The target is a helix-turn-helix transcriptional regulator from Nostoc, possibly a single domain of the full protein.

Target sequence: MHKHYHFARAFKVTHGLSPYQYVLRCRLELAQQLLQNQKRSLVQVAVEAGFGNQNHMTSVFQRMLNTTPKRSQQEMSNILDHT

Starting binder sequence: PFLEDLAEEVAEELEKIDLSDEAAVAKILAKAARKIMKESGGDEEASNEMVADLADELSDKILEKNPGIDDAKIVAIMDTLHFKHGEILSALSQ

Co-folded model of the target and the binder:
């Protein structure tokens, strides 16, 4: 029953990932998807991705990806223009 | 040492309450956020880094003190910390 879930928790602990850091990674991925829609504001992206505010989302982008939501969105726009 | 000492203080305070008491949890975390703002001199970027570091330290200490705790509870506690920090930042921009 719990073997797959229990193994995933143990793997996370062994690699130093907290449950919160795992959730932040999931929220970050959703934020990146939402940023593909150029009509959403950064505040809207932060709320919809589950960060609660833009400051927290920006902090997570900087910490985990070494970029910002604005820079990431701008890079996506540049790629689309050249494709 | 500031963030490690603060994380231990917060974890000890949380140990003394029922973690399902959301108001009590929020009160403790709001106090921690205010201590970070004082230590950072109100600097937003510095306080962002300190809150993130506190969240990492605190989640480890909460898990250590409550090994059977639900992951969703840990996430909710950390979300509350960031929410309280964001409230202070919003107030300072007035």
């Amino acid at each position: 029953m719990h073997k797959h879930y229990h193994f995933a928790r143990a793997f996370k602990v062994t690699h130093g990932l907290s449950p919160y850091q795992y959730v932040l990674r999931c929220r970050l991925e959703l934020a990146q998807q939402l940023l593909q829609n150029q009509k959403r504001s950064l505040v809207q992206v932060a709320v919809e991705a589950g960060f609660g505010n833009q400051n927290h989302m920006t902090s997570v982008f900087q910490r985990m990806l070494n970029t910002t939501p604005k820079r990431s969105q701008q890079e996506m726009s540049n790629i689309l223009d050249h494709t | 040492p500031f963030l490690e000492d603060l994380a231990e203080e917060v974890a000890e305070e949380l140990e003394k309450i029922d973690l399902s008491d959301e108001a009590a949890v929020a009160k403790i975390l709001a106090k921690a956020a205010r201590k970070i703002m004082k230590e950072s001199g109100g600097d937003e970027e510095a306080s962002n880094e300190m809150v993130a570091d506190l969240a990492d330290e605190l989640s480890d200490k909460i898990l250590e003190k409550n090994p059977g705790i639900d992951d969703a509870k840990i996430v909710a506690i950390m979300d509350t910390l960031h929410f309280k920090h964001g409230e202070i930042l919003s107030a300072l921009s007035q």

Every structure and every binding outcome described here is a computational estimate; none has been measured in the laboratory.

The first step is A52M + I74L. In the starting binder, Ala52 on helix 3 rests against the target's Arg63, and Ile74 on helix 4 only grazes the target's Pro19. A52M + I74L is predicted to be a gain for binding, and it becomes the incumbent. Met52 now covers the target's Ser59, Val60 and Arg63, and Leu74 sits firmly against Pro19, though the binder's Val75 loses its contact with Tyr20. The likely reason is size: larger nonpolar side chains bury more surface here, but the two substitutions are not separated.

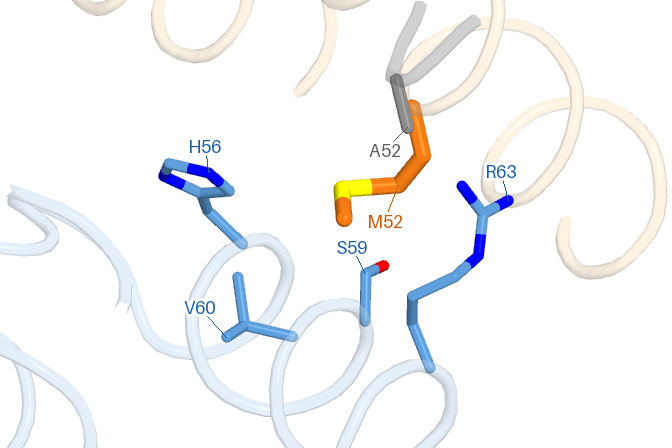
Close-up of A52M, with the old side chain in gray, the new one in orange and the target's His56, Ser59, Val60 and Arg63 in blue. In every panel, a dashed line is a polar contact in that particular model; the discussion ignores those that don't recur across predictions.

The next step is D71G + D79P, both on helix 4. In the incumbent, Asp71 lies against the target's Pro19, while Asp79 forms a salt bridge with the target's Arg27. A change is thus made to the binder, and its predicted outcome for binding is a steep decline; the incumbent stays. The model no longer settles on a pose it trusts, so there are no new contacts to read. Losing the negative charge that pairs with Arg27 probably contributes, but the share of each substitution is unknown.

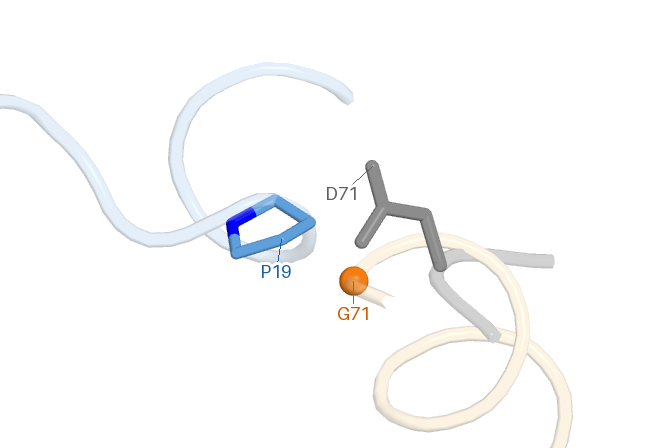
Close-up of D71G, the variant laid onto the earlier design's pose, with the target's Pro19.

The step M52Q + N66D + L74I follows. Met52 covers the target's Ser59, Val60 and Arg63, Leu74 rests on Pro19, and Asn66, in a loop, has no steady contact with the target. Within the binder, this change decreases its modelled affinity for the target, and the incumbent is kept. Gln52 still reaches Ser59 and Arg63 but loses Val60; Ile74 just grazes the target's Arg9, and Asp66 remains without a steady partner. A polar glutamine is probably a poorer match for Val60 than methionine, though the other substitutions may share the blame.

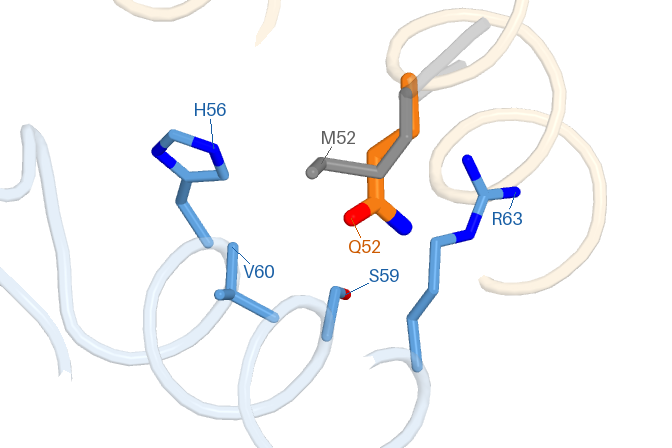
Close-up of M52Q, with the target's His56, Ser59, Val60 and Arg63.

A72N + M78L + F83E is the next step, all on helix 4. Ala72 has no steady contact with the target, Met78 lies against the target's Tyr20, and Phe83 lightly meets the target's Asn53. What A72N + M78L + F83E produces, where the target is concerned, is expected to be tighter binding, and this design becomes the incumbent. Yet the contacts hardly move: Asn72 now brushes the target's Tyr5, Leu78 keeps Tyr20, and Glu83 meets Asn53 as lightly as phenylalanine did. They do not explain the gain.

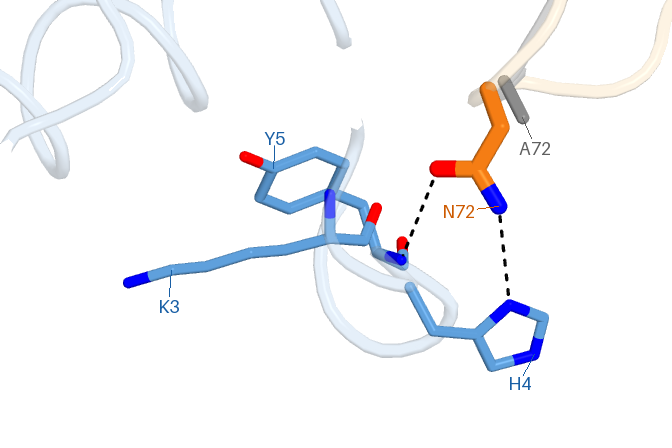
Close-up of A72N, the old binder laid onto the new pose, with the target's Lys3, His4 and Tyr5.

Now comes D53L + N72Y + D79P. On helix 3, Asp53 forms a salt bridge with the target's Arg63; on helix 4, Asp79 forms one with Arg27, and Asn72 brushes Tyr5. The D53L + N72Y + D79P mutation is predicted to compromise affinity for the target severely, so the incumbent holds. No trustworthy pose emerges, and the fate of the individual contacts cannot be read. Two acidic side chains that face target arginines are gone at once, which is a plausible cause of the loss.

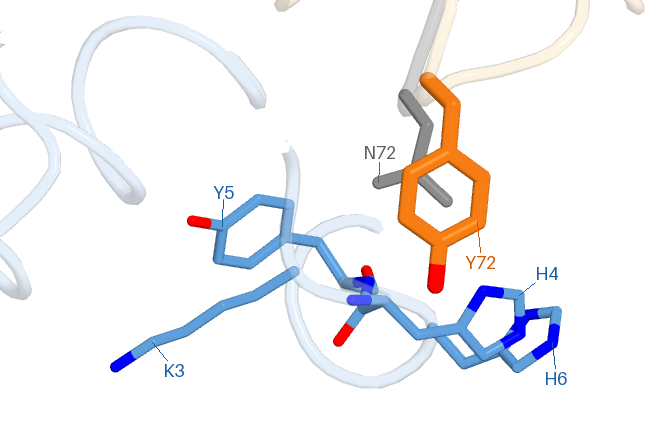
Close-up of N72Y, the variant laid onto the earlier design's pose, with the target's Lys3, His4, Tyr5 and His6.

The step after that is D56V + I69Q + D70I. Asp56 on helix 3 pairs with the target's Arg63, Ile69 in a loop hydrogen-bonds through its backbone to Arg9, and neighbouring Asp70 has no steady contact. If D56V + I69Q + D70I is engineered into this binder, the target will, by prediction, find it a much looser partner; the incumbent remains. The pose shifts. Val56 rests on the target's Gln21 and Ile70 on Pro19, but Gln69 holds nothing steadily, and the binder's Glu49 also loses its salt bridge with Arg63. Valine cannot replace the charge of Asp56, which probably matters, although the shift involves all three substitutions.

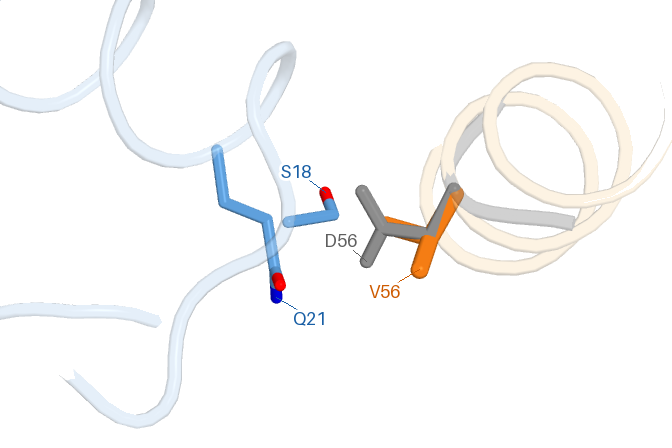
Close-up of D56V, the old binder laid onto the new pose, with the target's Ser18 and Gln21.

N48P + D71N + D79H is tried next. Asn48 on helix 3 hydrogen-bonds to the target's Asn55. On helix 4, Asp71 forms a salt bridge with Arg9 and lies against Pro19, and Asp79 pairs with Arg27. N48P + D71N + D79H is predicted to be a heavy loss for binding, and the incumbent is unchanged. The model again gives no pose worth trusting. Neither asparagine nor histidine carries the negative charge of the aspartate it replaces, a likely handicap beside arginines, but the part played by Pro48 is left open.

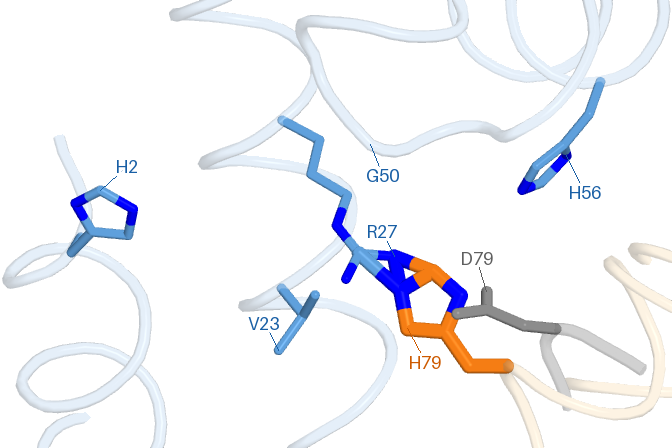
Close-up of D79H, with the target's His2, Val23, Arg27, Gly50 and His56.

The next step is D53H + L74I. Asp53 pairs with the target's Arg63, and Leu74 rests on Pro19. A change is made to the binder, and the predicted outcome for binding is a decline, so the incumbent carries on. His53 merely brushes Arg63, Ile74 merely brushes Pro19, and the binder's Glu49 loses its own salt bridge with Arg63. Histidine lacks the negative charge of aspartate, which probably weakens the hold on Arg63; the isoleucine may add to the loss.

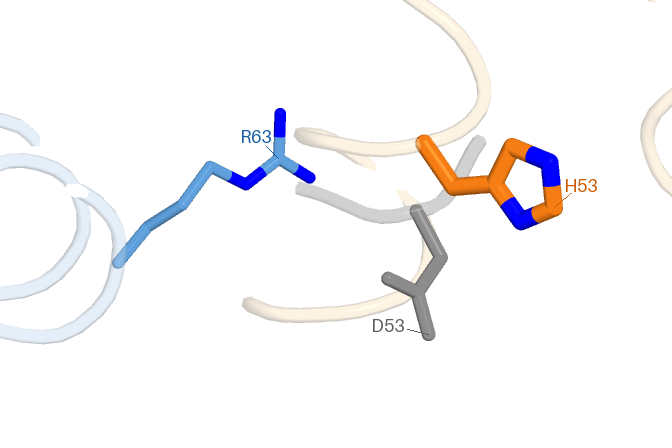
Close-up of D53H, with the target's Arg63.

D70R + L78E is the following step. Asp70, in the loop before helix 4, has no steady contact, and Leu78 lies against the target's Tyr20. Within the binder, the D70R + L78E change is predicted not to alter its affinity for the target appreciably, and the incumbent is retained. Arg70 lightly touches the target's Arg9, Glu78 still lies against Tyr20, and the binder's Asp56 gains a hydrogen bond to Gln21. The kept contact with Tyr20 may be why so large a change in polarity costs so little.

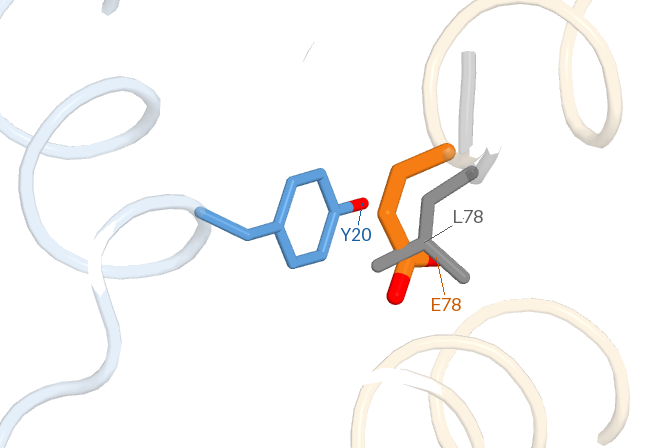
Close-up of L78E, with the target's Tyr20.

The step M52Q + A55I + N72R comes next. Met52 covers the target's Ser59, Val60 and Arg63; Ala55, also on helix 3, rests against Tyr20; Asn72 brushes Tyr5. What this combination produces, where the target is concerned, is much weaker binding by prediction, and the incumbent stands. Gln52 loses Val60, Ile55 keeps Tyr20, and Arg72 has no steady contact. The binder also gains contacts, among them a salt bridge from Asp60 to the target's Lys12 and a hydrogen bond from Asp79 to Tyr20. The lost nonpolar contact with Val60 may contribute, but it hardly accounts for so large a drop.

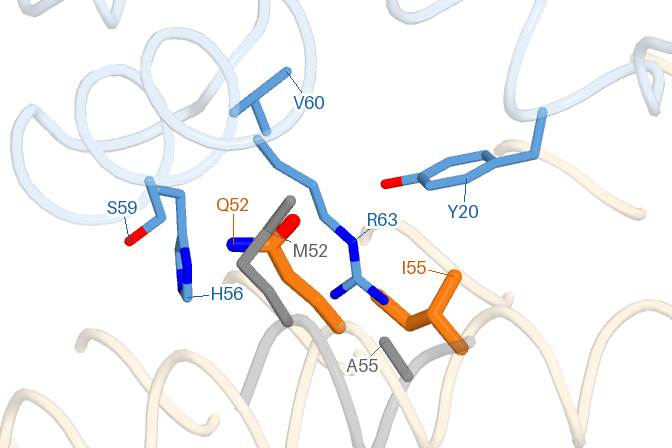
Close-up of M52Q and A55I, with the target's Tyr20, His56, Ser59, Val60 and Arg63.

N72V + L74Y + L89Y is next, all on helix 4. Asn72 brushes the target's Tyr5, Leu74 rests on Pro19, and Leu89 lies against Asn55. The N72V + L74Y + L89Y mutation is predicted to compromise affinity for the target badly, and the incumbent is kept. Val72 now sits against Tyr5 and Tyr74 reaches both Pro19 and Tyr20, but Tyr89 only skims Asn55 and the binder's Asp71 leaves Pro19. The bulk of the tyrosines may disturb the fit, even as contacts appear elsewhere.

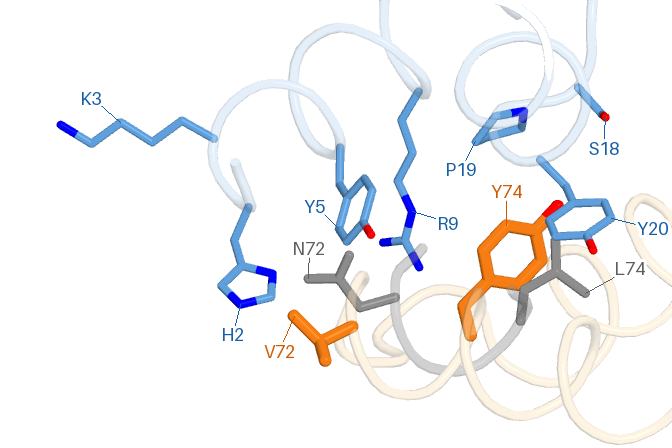
Close-up of L74Y and N72V, with the target's His2, Lys3, Tyr5, Arg9, Ser18, Pro19 and Tyr20.

The step D53W + N72E + H82K follows. Asp53 pairs with the target's Arg63, Asn72 brushes Tyr5, and His82 on helix 4 hydrogen-bonds to Tyr20 and His56 while lying against His56. If D53W + N72E + H82K is engineered into this binder, the target is expected to find it a far looser partner; the incumbent does not change. There is no reliable pose from which to read contacts. Tryptophan cannot form the salt bridge that aspartate makes with Arg63, a probable part of the loss.

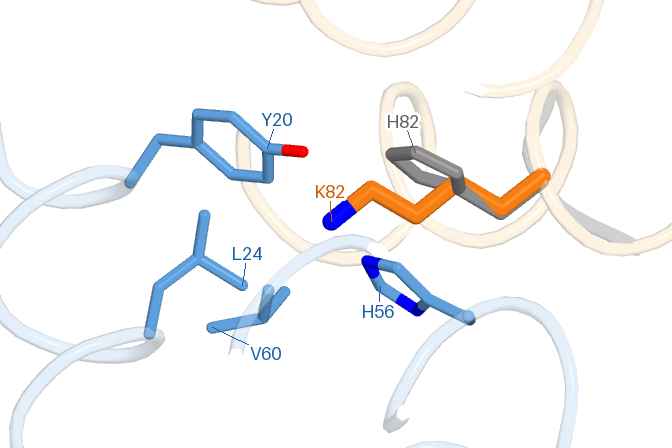
Close-up of H82K, the variant laid onto the earlier design's pose, with the target's Tyr20, Leu24, His56 and Val60.

Next is L63R + L78N. Leu63 on helix 3 lightly touches the target's Lys12, Ser18 and Pro19, and Leu78 lies against Tyr20. L63R + L78N is predicted to be a loss for binding, and the incumbent remains. Arg63 of the binder keeps light contact with Ser18 and Pro19 but not with Lys12, while Asn78 stays on Tyr20. Elsewhere, Glu49 loses its salt bridge with the target's own Arg63, and Leu74 leaves Pro19. Putting a positive charge near Lys12 is a likely drawback, though the asparagine is not cleared.

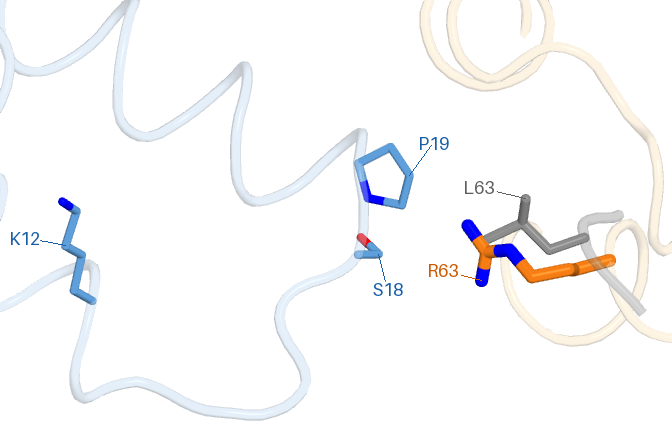
Close-up of L63R, with the target's Lys12, Ser18 and Pro19.

The step N48V + N72L + L78Y is then made. Asn48 hydrogen-bonds to the target's Asn55, Asn72 brushes Tyr5, and Leu78 lies against Tyr20. A change is made to the binder, and the predicted outcome for binding is a sharp decline; the incumbent holds. Val48 only skims Asn55 and Ser59, Leu72 has no steady contact, and Tyr78 keeps Tyr20. Asp56 exchanges its salt bridge with Arg63 for hydrogen bonds to Ser18 and Gln21. Valine's side chain cannot hydrogen-bond to Asn55, which probably hurts, but the three substitutions remain entangled.

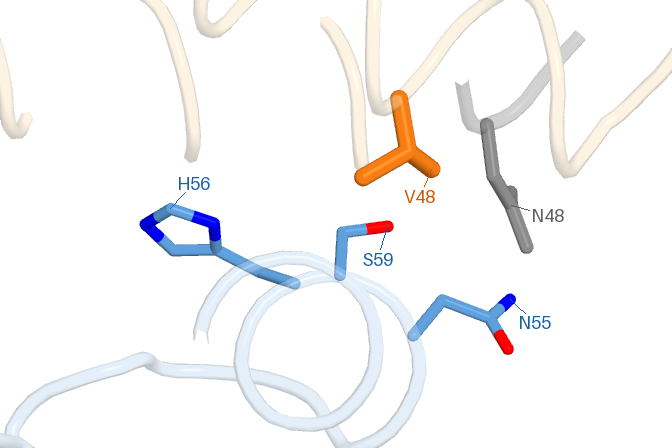
Close-up of N48V, with the target's Asn55, His56 and Ser59.

A55P + L74E + H82P is the next step. Ala55 rests against the target's Tyr20, Leu74 against Pro19, and His82 hydrogen-bonds to Tyr20 and His56 and lies against His56. Within the binder, the A55P + L74E + H82P change increases its predicted affinity for the target, and this design becomes the incumbent. Pro55 keeps Tyr20, Glu74 only brushes Pro19, and Pro82 stays on His56 while its backbone hydrogen-bonds to Asn53. Asp56 trades its Arg63 salt bridge for a hydrogen bond to Gln21, Val75 regains Tyr20, and Asp79 adds a hydrogen bond to Tyr20. Fuller use of Tyr20 may underlie the gain, which cannot be assigned to one substitution.

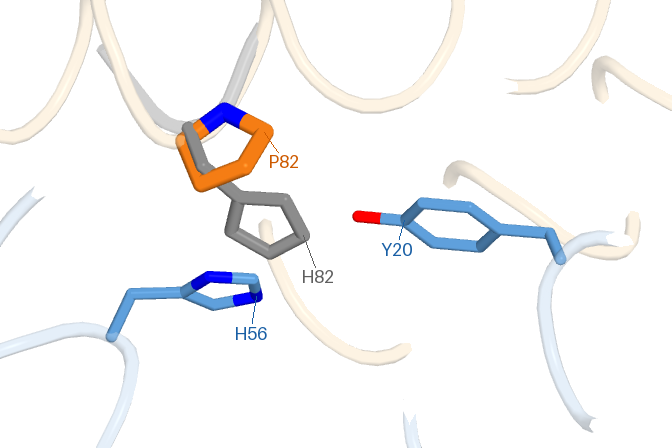
Close-up of H82P, with the target's Tyr20 and His56.

The step M52G + P55A + P82F follows. Met52 covers the target's Ser59, Val60 and Arg63, Pro55 rests against Tyr20, and Pro82 lies on His56 with its backbone bonded to Asn53. What M52G + P55A + P82F produces, where the target is concerned, is predicted to be far weaker binding, and the incumbent stays. The pose shifts: Gly52 only grazes Ser59 and Arg63, Ala55 keeps Tyr20, and Phe82 lies against Tyr20 and His56. Glu49 loses its salt bridge with Arg63, although Asp56 gains one. Glycine has no side chain to fill the space of methionine, a likely contributor.

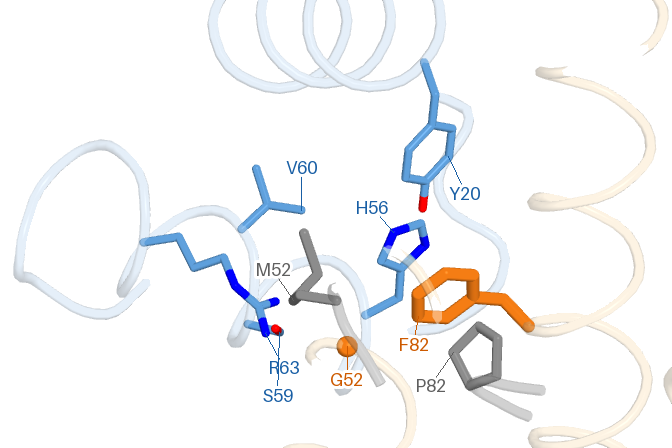
Close-up of P82F and M52G, with the target's Tyr20, His56, Ser59, Val60 and Arg63.

E74A + L78Q + E83V is tried now. On helix 4, Glu74 brushes the target's Pro19, Leu78 lies against Tyr20, and Glu83 lightly meets Asn53. The E74A + L78Q + E83V mutation is predicted to compromise affinity for the target strongly, so the incumbent is retained. Ala74 has no steady contact, but Gln78 stays on Tyr20 and Val83 still meets Asn53. Such small changes in contact do not explain the size of the drop.

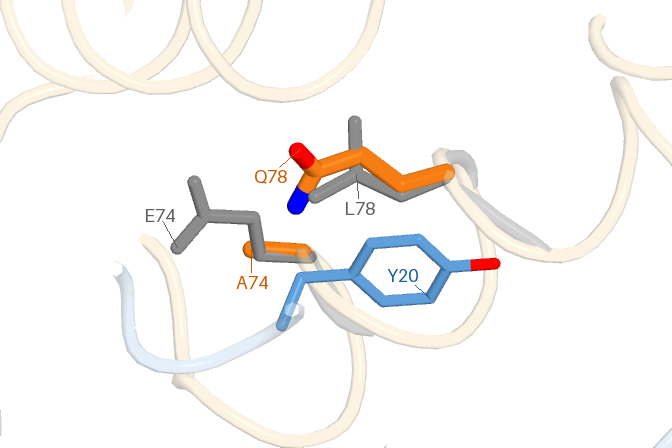
Close-up of L78Q and E74A, the old binder laid onto the new pose, with the target's Tyr20.

The step M52L + V75M + P82Q comes next. Met52 covers the target's Ser59, Val60 and Arg63; Val75 on helix 4 lies against Pro19, Tyr20 and Val23; Pro82 holds His56 and, through its backbone, Asn53. If M52L + V75M + P82Q is engineered into this binder, the target will, by prediction, find it a much looser partner, and the incumbent is kept. The pose shifts. Leu52 keeps Arg63 and hydrogen-bonds through its backbone to Gln21, Met75 loses Pro19, and Gln82 moves to Tyr20 and Arg63. Asn48 loses Asn55, and both Glu49 and Asp53 lose their salt bridges with Arg63. Losing those charge pairs probably matters most, whichever substitution sets off the shift.

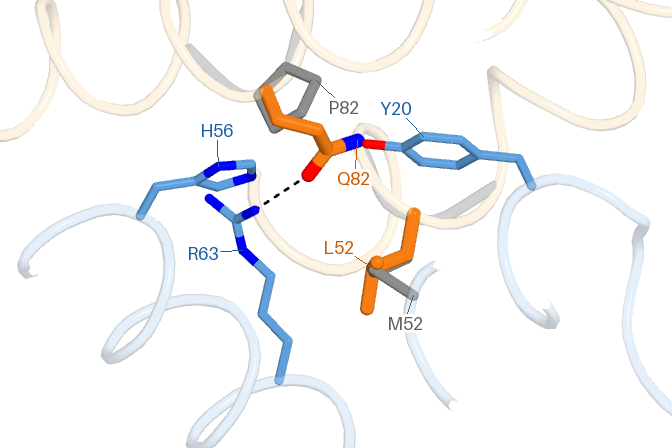
Close-up of M52L and P82Q, the old binder laid onto the new pose, with the target's Tyr20, His56 and Arg63.

The best design overall is therefore the one reached with A55P + L74E + H82P. It is predicted to bind far better than the starting binder, and its interface is modelled with confidence.

Final binder sequence: PFLEDLAEEVAEELEKIDLSDEAAVAKILAKAARKIMKESGGDEEASNEMVMDLPDELSDKILEKNPGIDDNKEVAILDTLPEKHGEILSALSQ

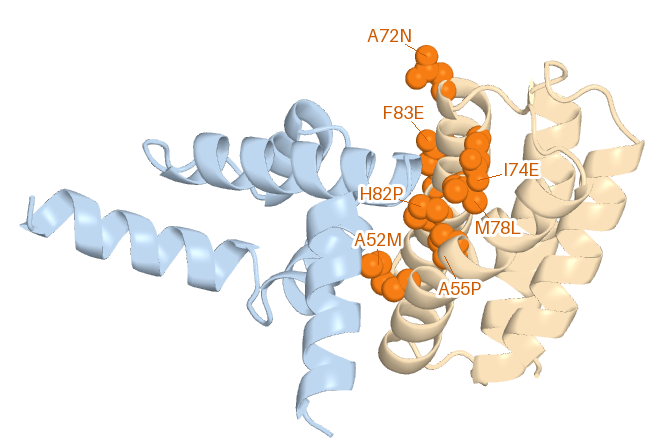
The whole final complex, with the target in pale blue, the binder in pale orange and the side chains that differ from the start as orange spheres.

What the predictions favor for this target is a pair of binder helices that bring acid to its arginines and compact nonpolar groups to the surface between them. On helix 3, Glu49 and Asp53 pair with the target's Arg63. Every step that replaces Asp53, whether with leucine, histidine or tryptophan, is predicted to lose. On helix 4, Asp79 pairs with Arg27, and proline or histidine there appears only in large predicted losses. Keeping an acid at both positions is the most consistent lesson, though other substitutions accompany each test.

Position 52 favors methionine, long and nonpolar, over Ser59, Val60 and Arg63; glutamine, glycine and leucine all appear in losing combinations. Val75 suits the patch formed by Pro19, Tyr20 and Val23. Near Tyr20, proline at 55 and leucine at 78 belong to the best design, but position 78 is hard to judge: glutamate is tolerated in one pairing, while asparagine, tyrosine and glutamine sit in losing sets. Contact with Tyr20 alone does not secure a good prediction.

Asn48 offers a polar partner to Asn55, and proline or valine there accompanies large losses. Asp56 can serve either Arg63 or Gln21, so it needs polarity more clearly than one fixed partner. At 82, proline is favored over the histidine it replaces, within a combined step, while lysine, phenylalanine and glutamine all appear in losing ones. Asn72 makes only slight contact, yet every set that replaces it loses, for reasons the contacts do not show.

The things to avoid, then, are removing acids that face Arg27 or Arg63, trimming Met52 or making it polar, and assuming that a new contact makes up for a shifted pose. Because no substitution is tested alone, each of these preferences is best treated as a lead to be checked one residue at a time.